Side-chain swaps in a minibinder against beta-hydroxyacyl-ACP dehydratase

The target was beta-hydroxyacyl-ACP dehydratase from Bacteroidales.

Target sequence: MNREQIMQVLPHRAPMLLVDSIEPQPDGSVLACYTVPEKPFFCEGHFPGNPIVPGVILCEMMAQSCCMLFADAFKENLLVYRSMDQVKFRAEVHPCDTCEIHARLVEHKGSVYMCDVNLSVEGKRCAQGRITLAAVPR

Starting binder sequence: GPPPPVLSAFIEEDENGDPYIEALIDDPATRTTAVREVPVEPGEDPYEKAREVAREFAKEYEKKHGVKVFILLSKAMNQ

Predicted structure:
């Protein structure tokens, strides 16, 4: 899926659409890509002379990638955060880095979805966690 | 049925800053994660080493457990 196709499923728009492409994998997981802009708004002041993508933005990237696992659910529902668990930040991400996000469903009970996510840049793991989402009727 | 095992591989650094490959096979049928850590020797390309480790680990796991392992590598690893 490219950005235009993703925008038909996700409600997010620039500058908070943090995914460029999503590819389904043979195991049912997804591999998403996002290239950080050269001058991203989320690095203004973070930090002067040393732009680093804030950890919370990495979490949002991972969450947007995870939500694409359930495109049919988005037709009738919004997926909203319930929690994030076991979040680890292992390396910095900088402007112009291309992030690869792997997301997979761990558990689905009723309207609640639990997903494992990780984010890497050039093969180096930068962030990981477990995201719990809830489907809420529009 | 349960999804198949998936191998992921990453380039990591130890306490001294020396590179190594960490490969993980998550197997949902057994609810286990197998891990292999292999140093990158001086002069080796870490991306080529990651591909090599991934193929070897996947093949060994497939032979031992009688399953197909899907290898999921980053684009940088030329997969």

Every structure and every shift in binding described here came from prediction, not from experiment.

Mutant 1. The swap V6->L changed a valine in the binder's first strand that rested against target D27. It was computed to be favorable, and the mutant became the reference, the design on which later swaps were built. L6 still touched D27, while binder P4 shifted from target D27 to P26 and binder K75 stopped packing against target E100. Leucine's longer reach may have seated this end of the strand better.

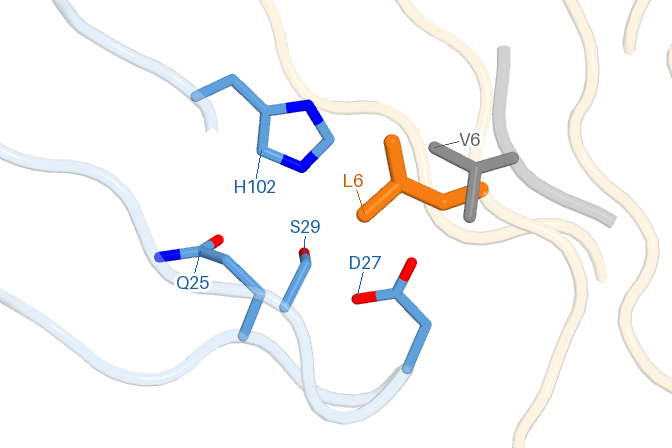
V6->L beside target Q25, D27, S29 and H102, with the old side chain gray, the new one orange and target residues blue. Dashes in these pictures mark polar contacts in a single prediction; the text counts only contacts that most of the models share.

Mutant 2. F10->D replaced a first-strand ring that lay against target S120 and R125. The modelled interaction got much weaker, and the reference stayed. The mutant could not be placed reliably on the target. Although aspartate could in principle pair with arginine, it probably could not replace the broad, flat surface of the ring.

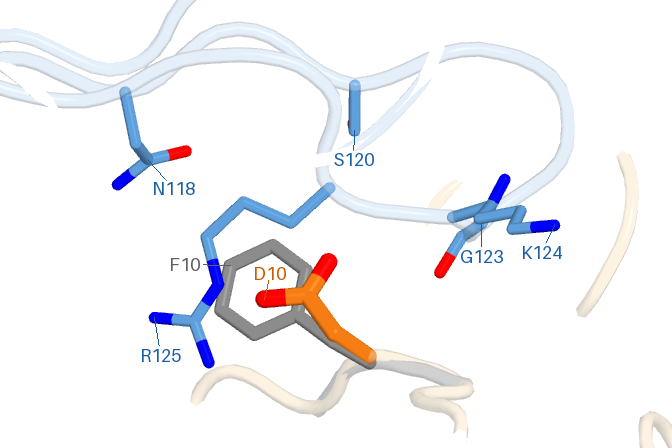
F10->D overlaid on the earlier pose, near target N118, S120, G123, K124 and R125.

Mutant 3. L72->Q altered a binder loop leucine that leaned on target H102. It was predicted to destabilize the complex and was dropped. Q72 kept that contact and added a hydrogen bond to H102, but binder P4 lost touch with target P26. The new bond may not have repaid the cost of taking a polar amide out of water.

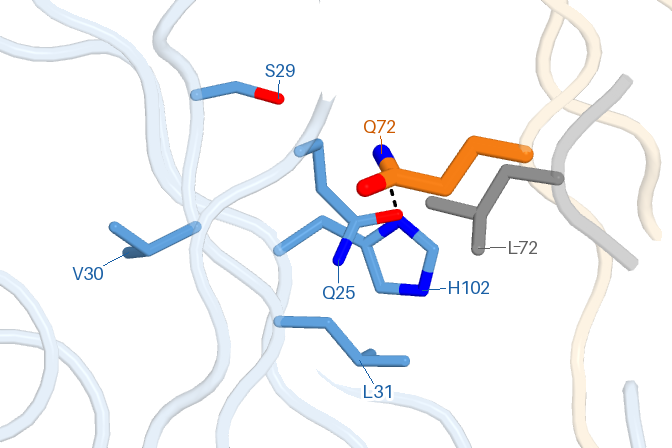
L72->Q with target Q25, S29, L31 and H102.

Mutant 4. S8->T/E13->D changed two first-strand residues: S8 had no consistent partner, and E13 formed a salt bridge with target K124. The pair was computed to be favorable, and both swaps entered the reference. T8 grazed target H102 and D13 kept the bridge, while binder I11 and L72 picked up target K124 and Q25, respectively. Threonine's liking for strands may have helped, but neither swap was tested alone.

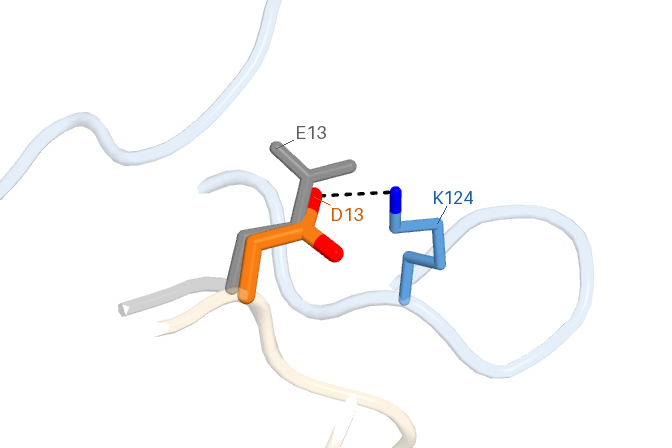
E13->D with target K124.

Mutant 5. E12->R reversed the charge of a first-strand residue that formed salt bridges with target R90 and R125. The swap was predicted to destabilize the complex severely and was discarded. No dependable binding pose emerged, most likely because attraction to those arginines had turned into repulsion.

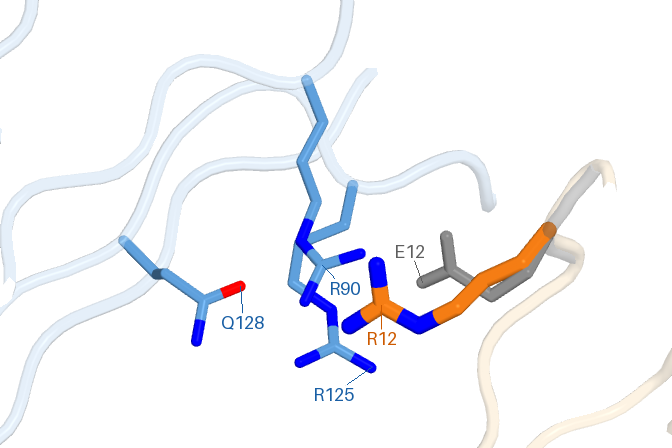
E12->R overlaid on the earlier pose, near target R90, R125 and Q128.

Mutant 6. F10->Y added a hydroxyl to the binder ring that lay on target S120 and R125. The modelled interaction got stronger, making this the new reference. Y10 kept those partners and reached target N118. Binder L6 and T8 settled against target H102, and binder I11 gained a backbone hydrogen bond with target R125 while giving up its packing on K124. Tyrosine apparently preserved the flat ring and offered a tip suited to polar surroundings.

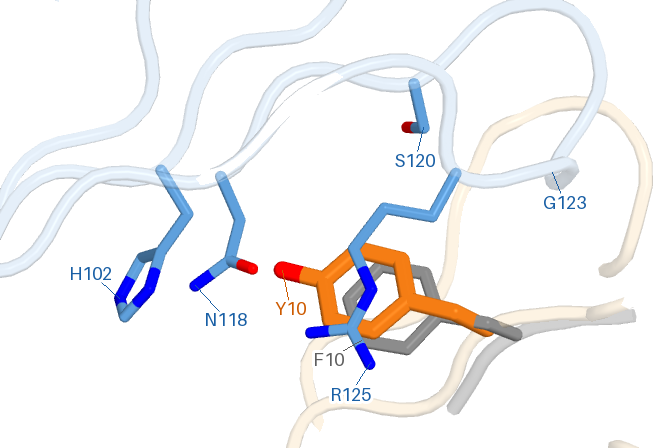
F10->Y with target H102, N118, S120, G123 and R125.

Mutant 7. L6->V restored the starting residue where the binder's leucine now touched target D27 and H102. This was computed to be unfavorable, so leucine stayed. V6 reached D27 but not H102, which suggested that the extra length was useful for spanning the two.

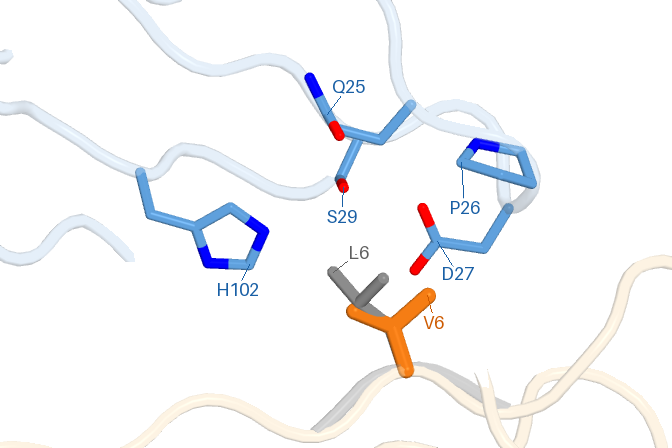
L6->V with target Q25, P26, D27, S29 and H102.

Mutant 8. E12->D shortened the binder acid that lay against target R90 and R125 and formed salt bridges with them. The swap was predicted to stabilize the complex and joined the reference. D12 had the same partners, so the contacts alone did not explain the gain. A shorter side chain may have lost less freedom on binding.

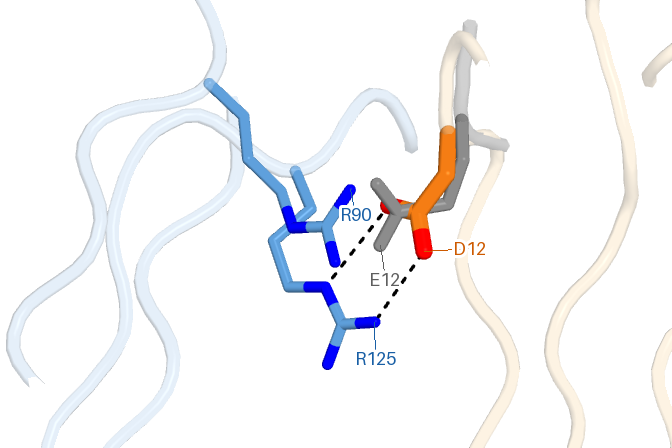
E12->D with target R90 and R125.

Mutant 9. T8->V/Y47->K changed the strand threonine touching target H102 and a tyrosine in the binder's first helix, which packed against target E122 and hydrogen-bonded to its backbone. The modelled interaction became far weaker, and neither swap was kept. V8 still touched H102, while K47 stayed against E122 but traded the backbone bond for a salt bridge. Binder S74 gained a hydrogen bond to the target G123 backbone, and binder T33 lost one to target R104. An exposed salt bridge may have been a poor substitute for tyrosine's fit, though the valine could also have been responsible.

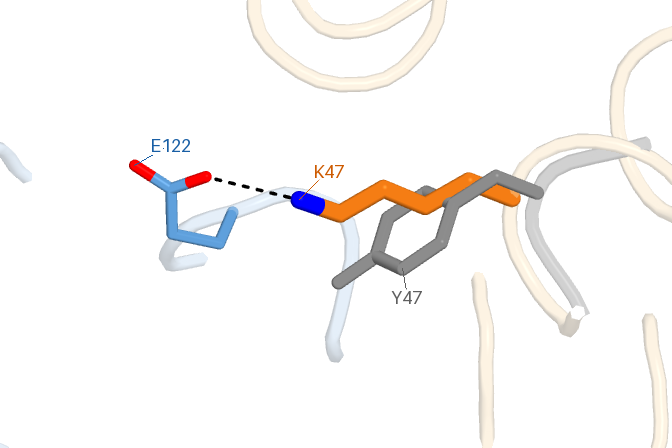
Y47->K with target E122.

Mutant 10. Y47->W changed only that helix tyrosine, with its packing and backbone hydrogen bond to target E122. It was computed to be highly unfavorable, and the tyrosine was retained. The model found no convincing placement for the mutant. Tryptophan is bulkier and lacks the hydroxyl, so it probably could not reproduce tyrosine's geometry.

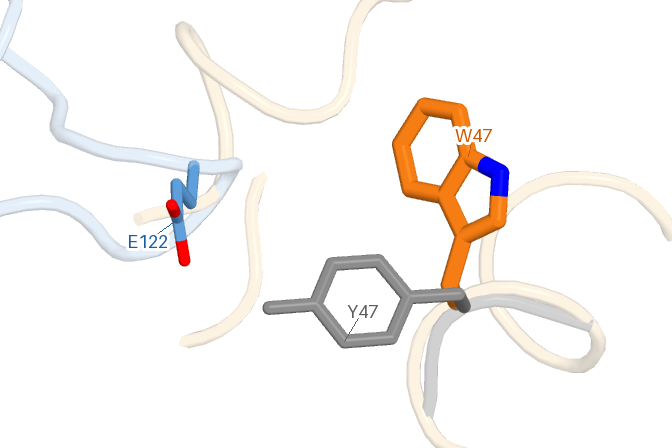
Y47->W overlaid on the earlier pose, near target E122.

Mutant 11. Y10->R/E22->A replaced the binder ring lying on target N118, S120 and R125, along with a second-strand glutamate that formed a salt bridge with R125. Together they were predicted to destabilize the complex greatly, and the reference stood. The binding pose became uncertain. Adding a positive charge and removing a negative one near R125 could each have hurt, as could losing the ring, but these effects could not be separated.

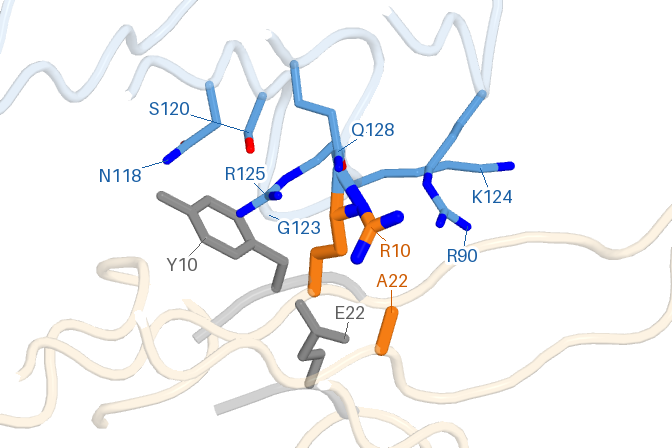
Y10->R/E22->A with target R90, N118, S120, G123, K124, R125 and Q128.

Mutant 12. M77->Y changed a binder loop methionine that rested on target G123. The modelled interaction weakened sharply, so methionine remained. Y77 still lay on G123 and hydrogen-bonded to its backbone. Binder S74 gained hydrogen bonds to that backbone and to target E100, while binder K75 lost its backbone bond to E100. The rigid ring may have pushed the loop into a poorer arrangement despite the new bonds.

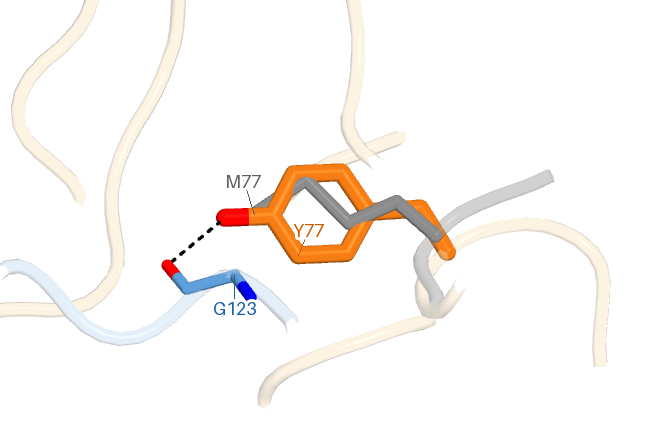
M77->Y with target G123.

Mutant 13. I11->K/F70->L changed two binder residues. I11, in the first strand, paired backbone to backbone with target G123 and R125 and packed against G123 and K124; F70, in a loop, lay on target P26. The combination was computed to be strongly unfavorable and was set aside. K11 and L70 kept all those contacts, leaving the loss without a clear explanation. A lysine beside target K124, or the missing ring against P26, might have contributed.

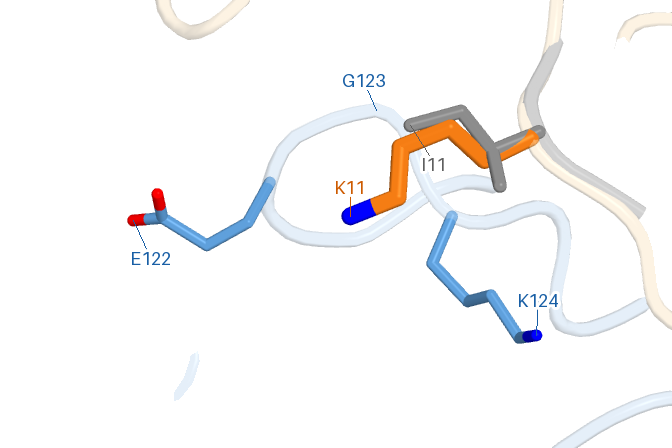
I11->K with target E122, G123 and K124.

Mutant 14. P28->H replaced a binder loop proline that only brushed target D27. Predicted binding was essentially unchanged, and the reference was kept. H28 packed against D27 and hydrogen-bonded to it. At the rim of the interface, such a bond may have been worth little more than the bonds to water it replaced.

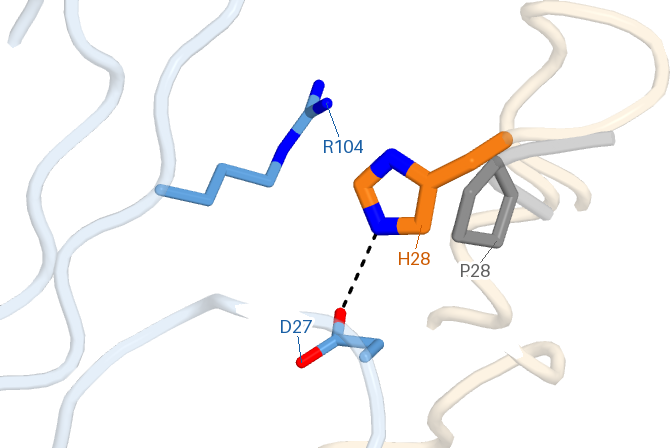
P28->H with target D27 and R104.

Mutant 15. Y10->M put a flexible chain in place of the binder ring touching target N118, S120 and R125. It was predicted to destabilize the complex markedly and was not adopted. M10 reached N118 and R125 but not S120, and binder L6, I11 and D12 lost their packing against target H102, G123 and R90, respectively. Hydrophobicity alone seemed insufficient, and the ring probably helped seat the whole strand.

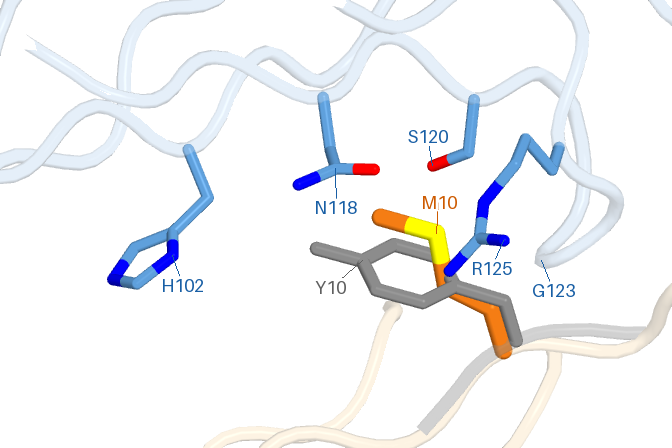
Y10->M with target H102, N118, S120, G123 and R125.

Mutant 16. E22->K reversed the charge of the binder's second-strand glutamate, a salt-bridge partner of target R125. The modelled interaction got considerably weaker, and the glutamate stayed. K22 found no lasting partner, binder L6 and T8 came away from target H102, and binder Y10 left target N118. Repulsion from R125 plausibly loosened the neighboring strand as well.

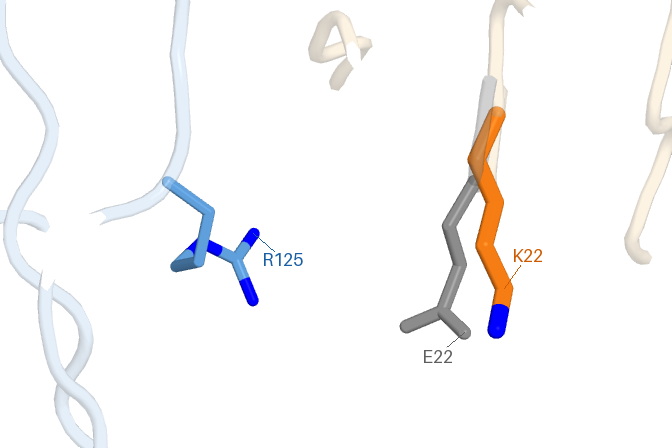
E22->K with target R125.

The best design overall was mutant 8, carrying V6->L/S8->T/F10->Y/E12->D/E13->D. Its interface was modelled with confidence, and its predicted binding was far stronger than that of the starting design.

Final binder sequence: GPPPPLLTAYIDDDENGDPYIEALIDDPATRTTAVREVPVEPGEDPYEKAREVAREFAKEYEKKHGVKVFILLSKAMNQ

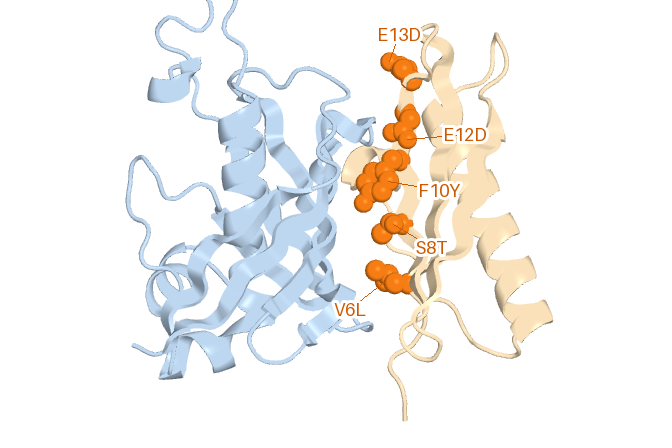
The final complex, with the target pale blue, the binder pale orange and the side chains that differ from the start as orange spheres.

The predictions favored a binder whose first strand paired with the target backbone at G123 and R125, here through I11. Beside it, position 10 needed an aromatic ring over target S120 and R125, preferably tyrosine, which also reached N118. Acids suited the target's arginines: aspartate over glutamate at binder position 12, facing R90 and R125, and glutamate at 22, facing R125. Binder D26 also paired with target R104, but was never varied.

Around this center, the models preferred leucine at binder position 6, spanning target D27 and H102, leucine at 72, tyrosine at 47 against target E122, and methionine at 77 against target G123. Binder T8 and D13 were supported only as a pair, as were I11 and F70, while position 28 tolerated histidine.

The predictions argued against positive charge at binder positions 12 and 22, losing the ring at 10, and bulkier residues at 47 or 77. They also gave no reward for simply adding hydrogen bonds, as at 28, 72 and 77. The gains came from conservative swaps in the first strand that kept each residue's chemistry and adjusted its reach.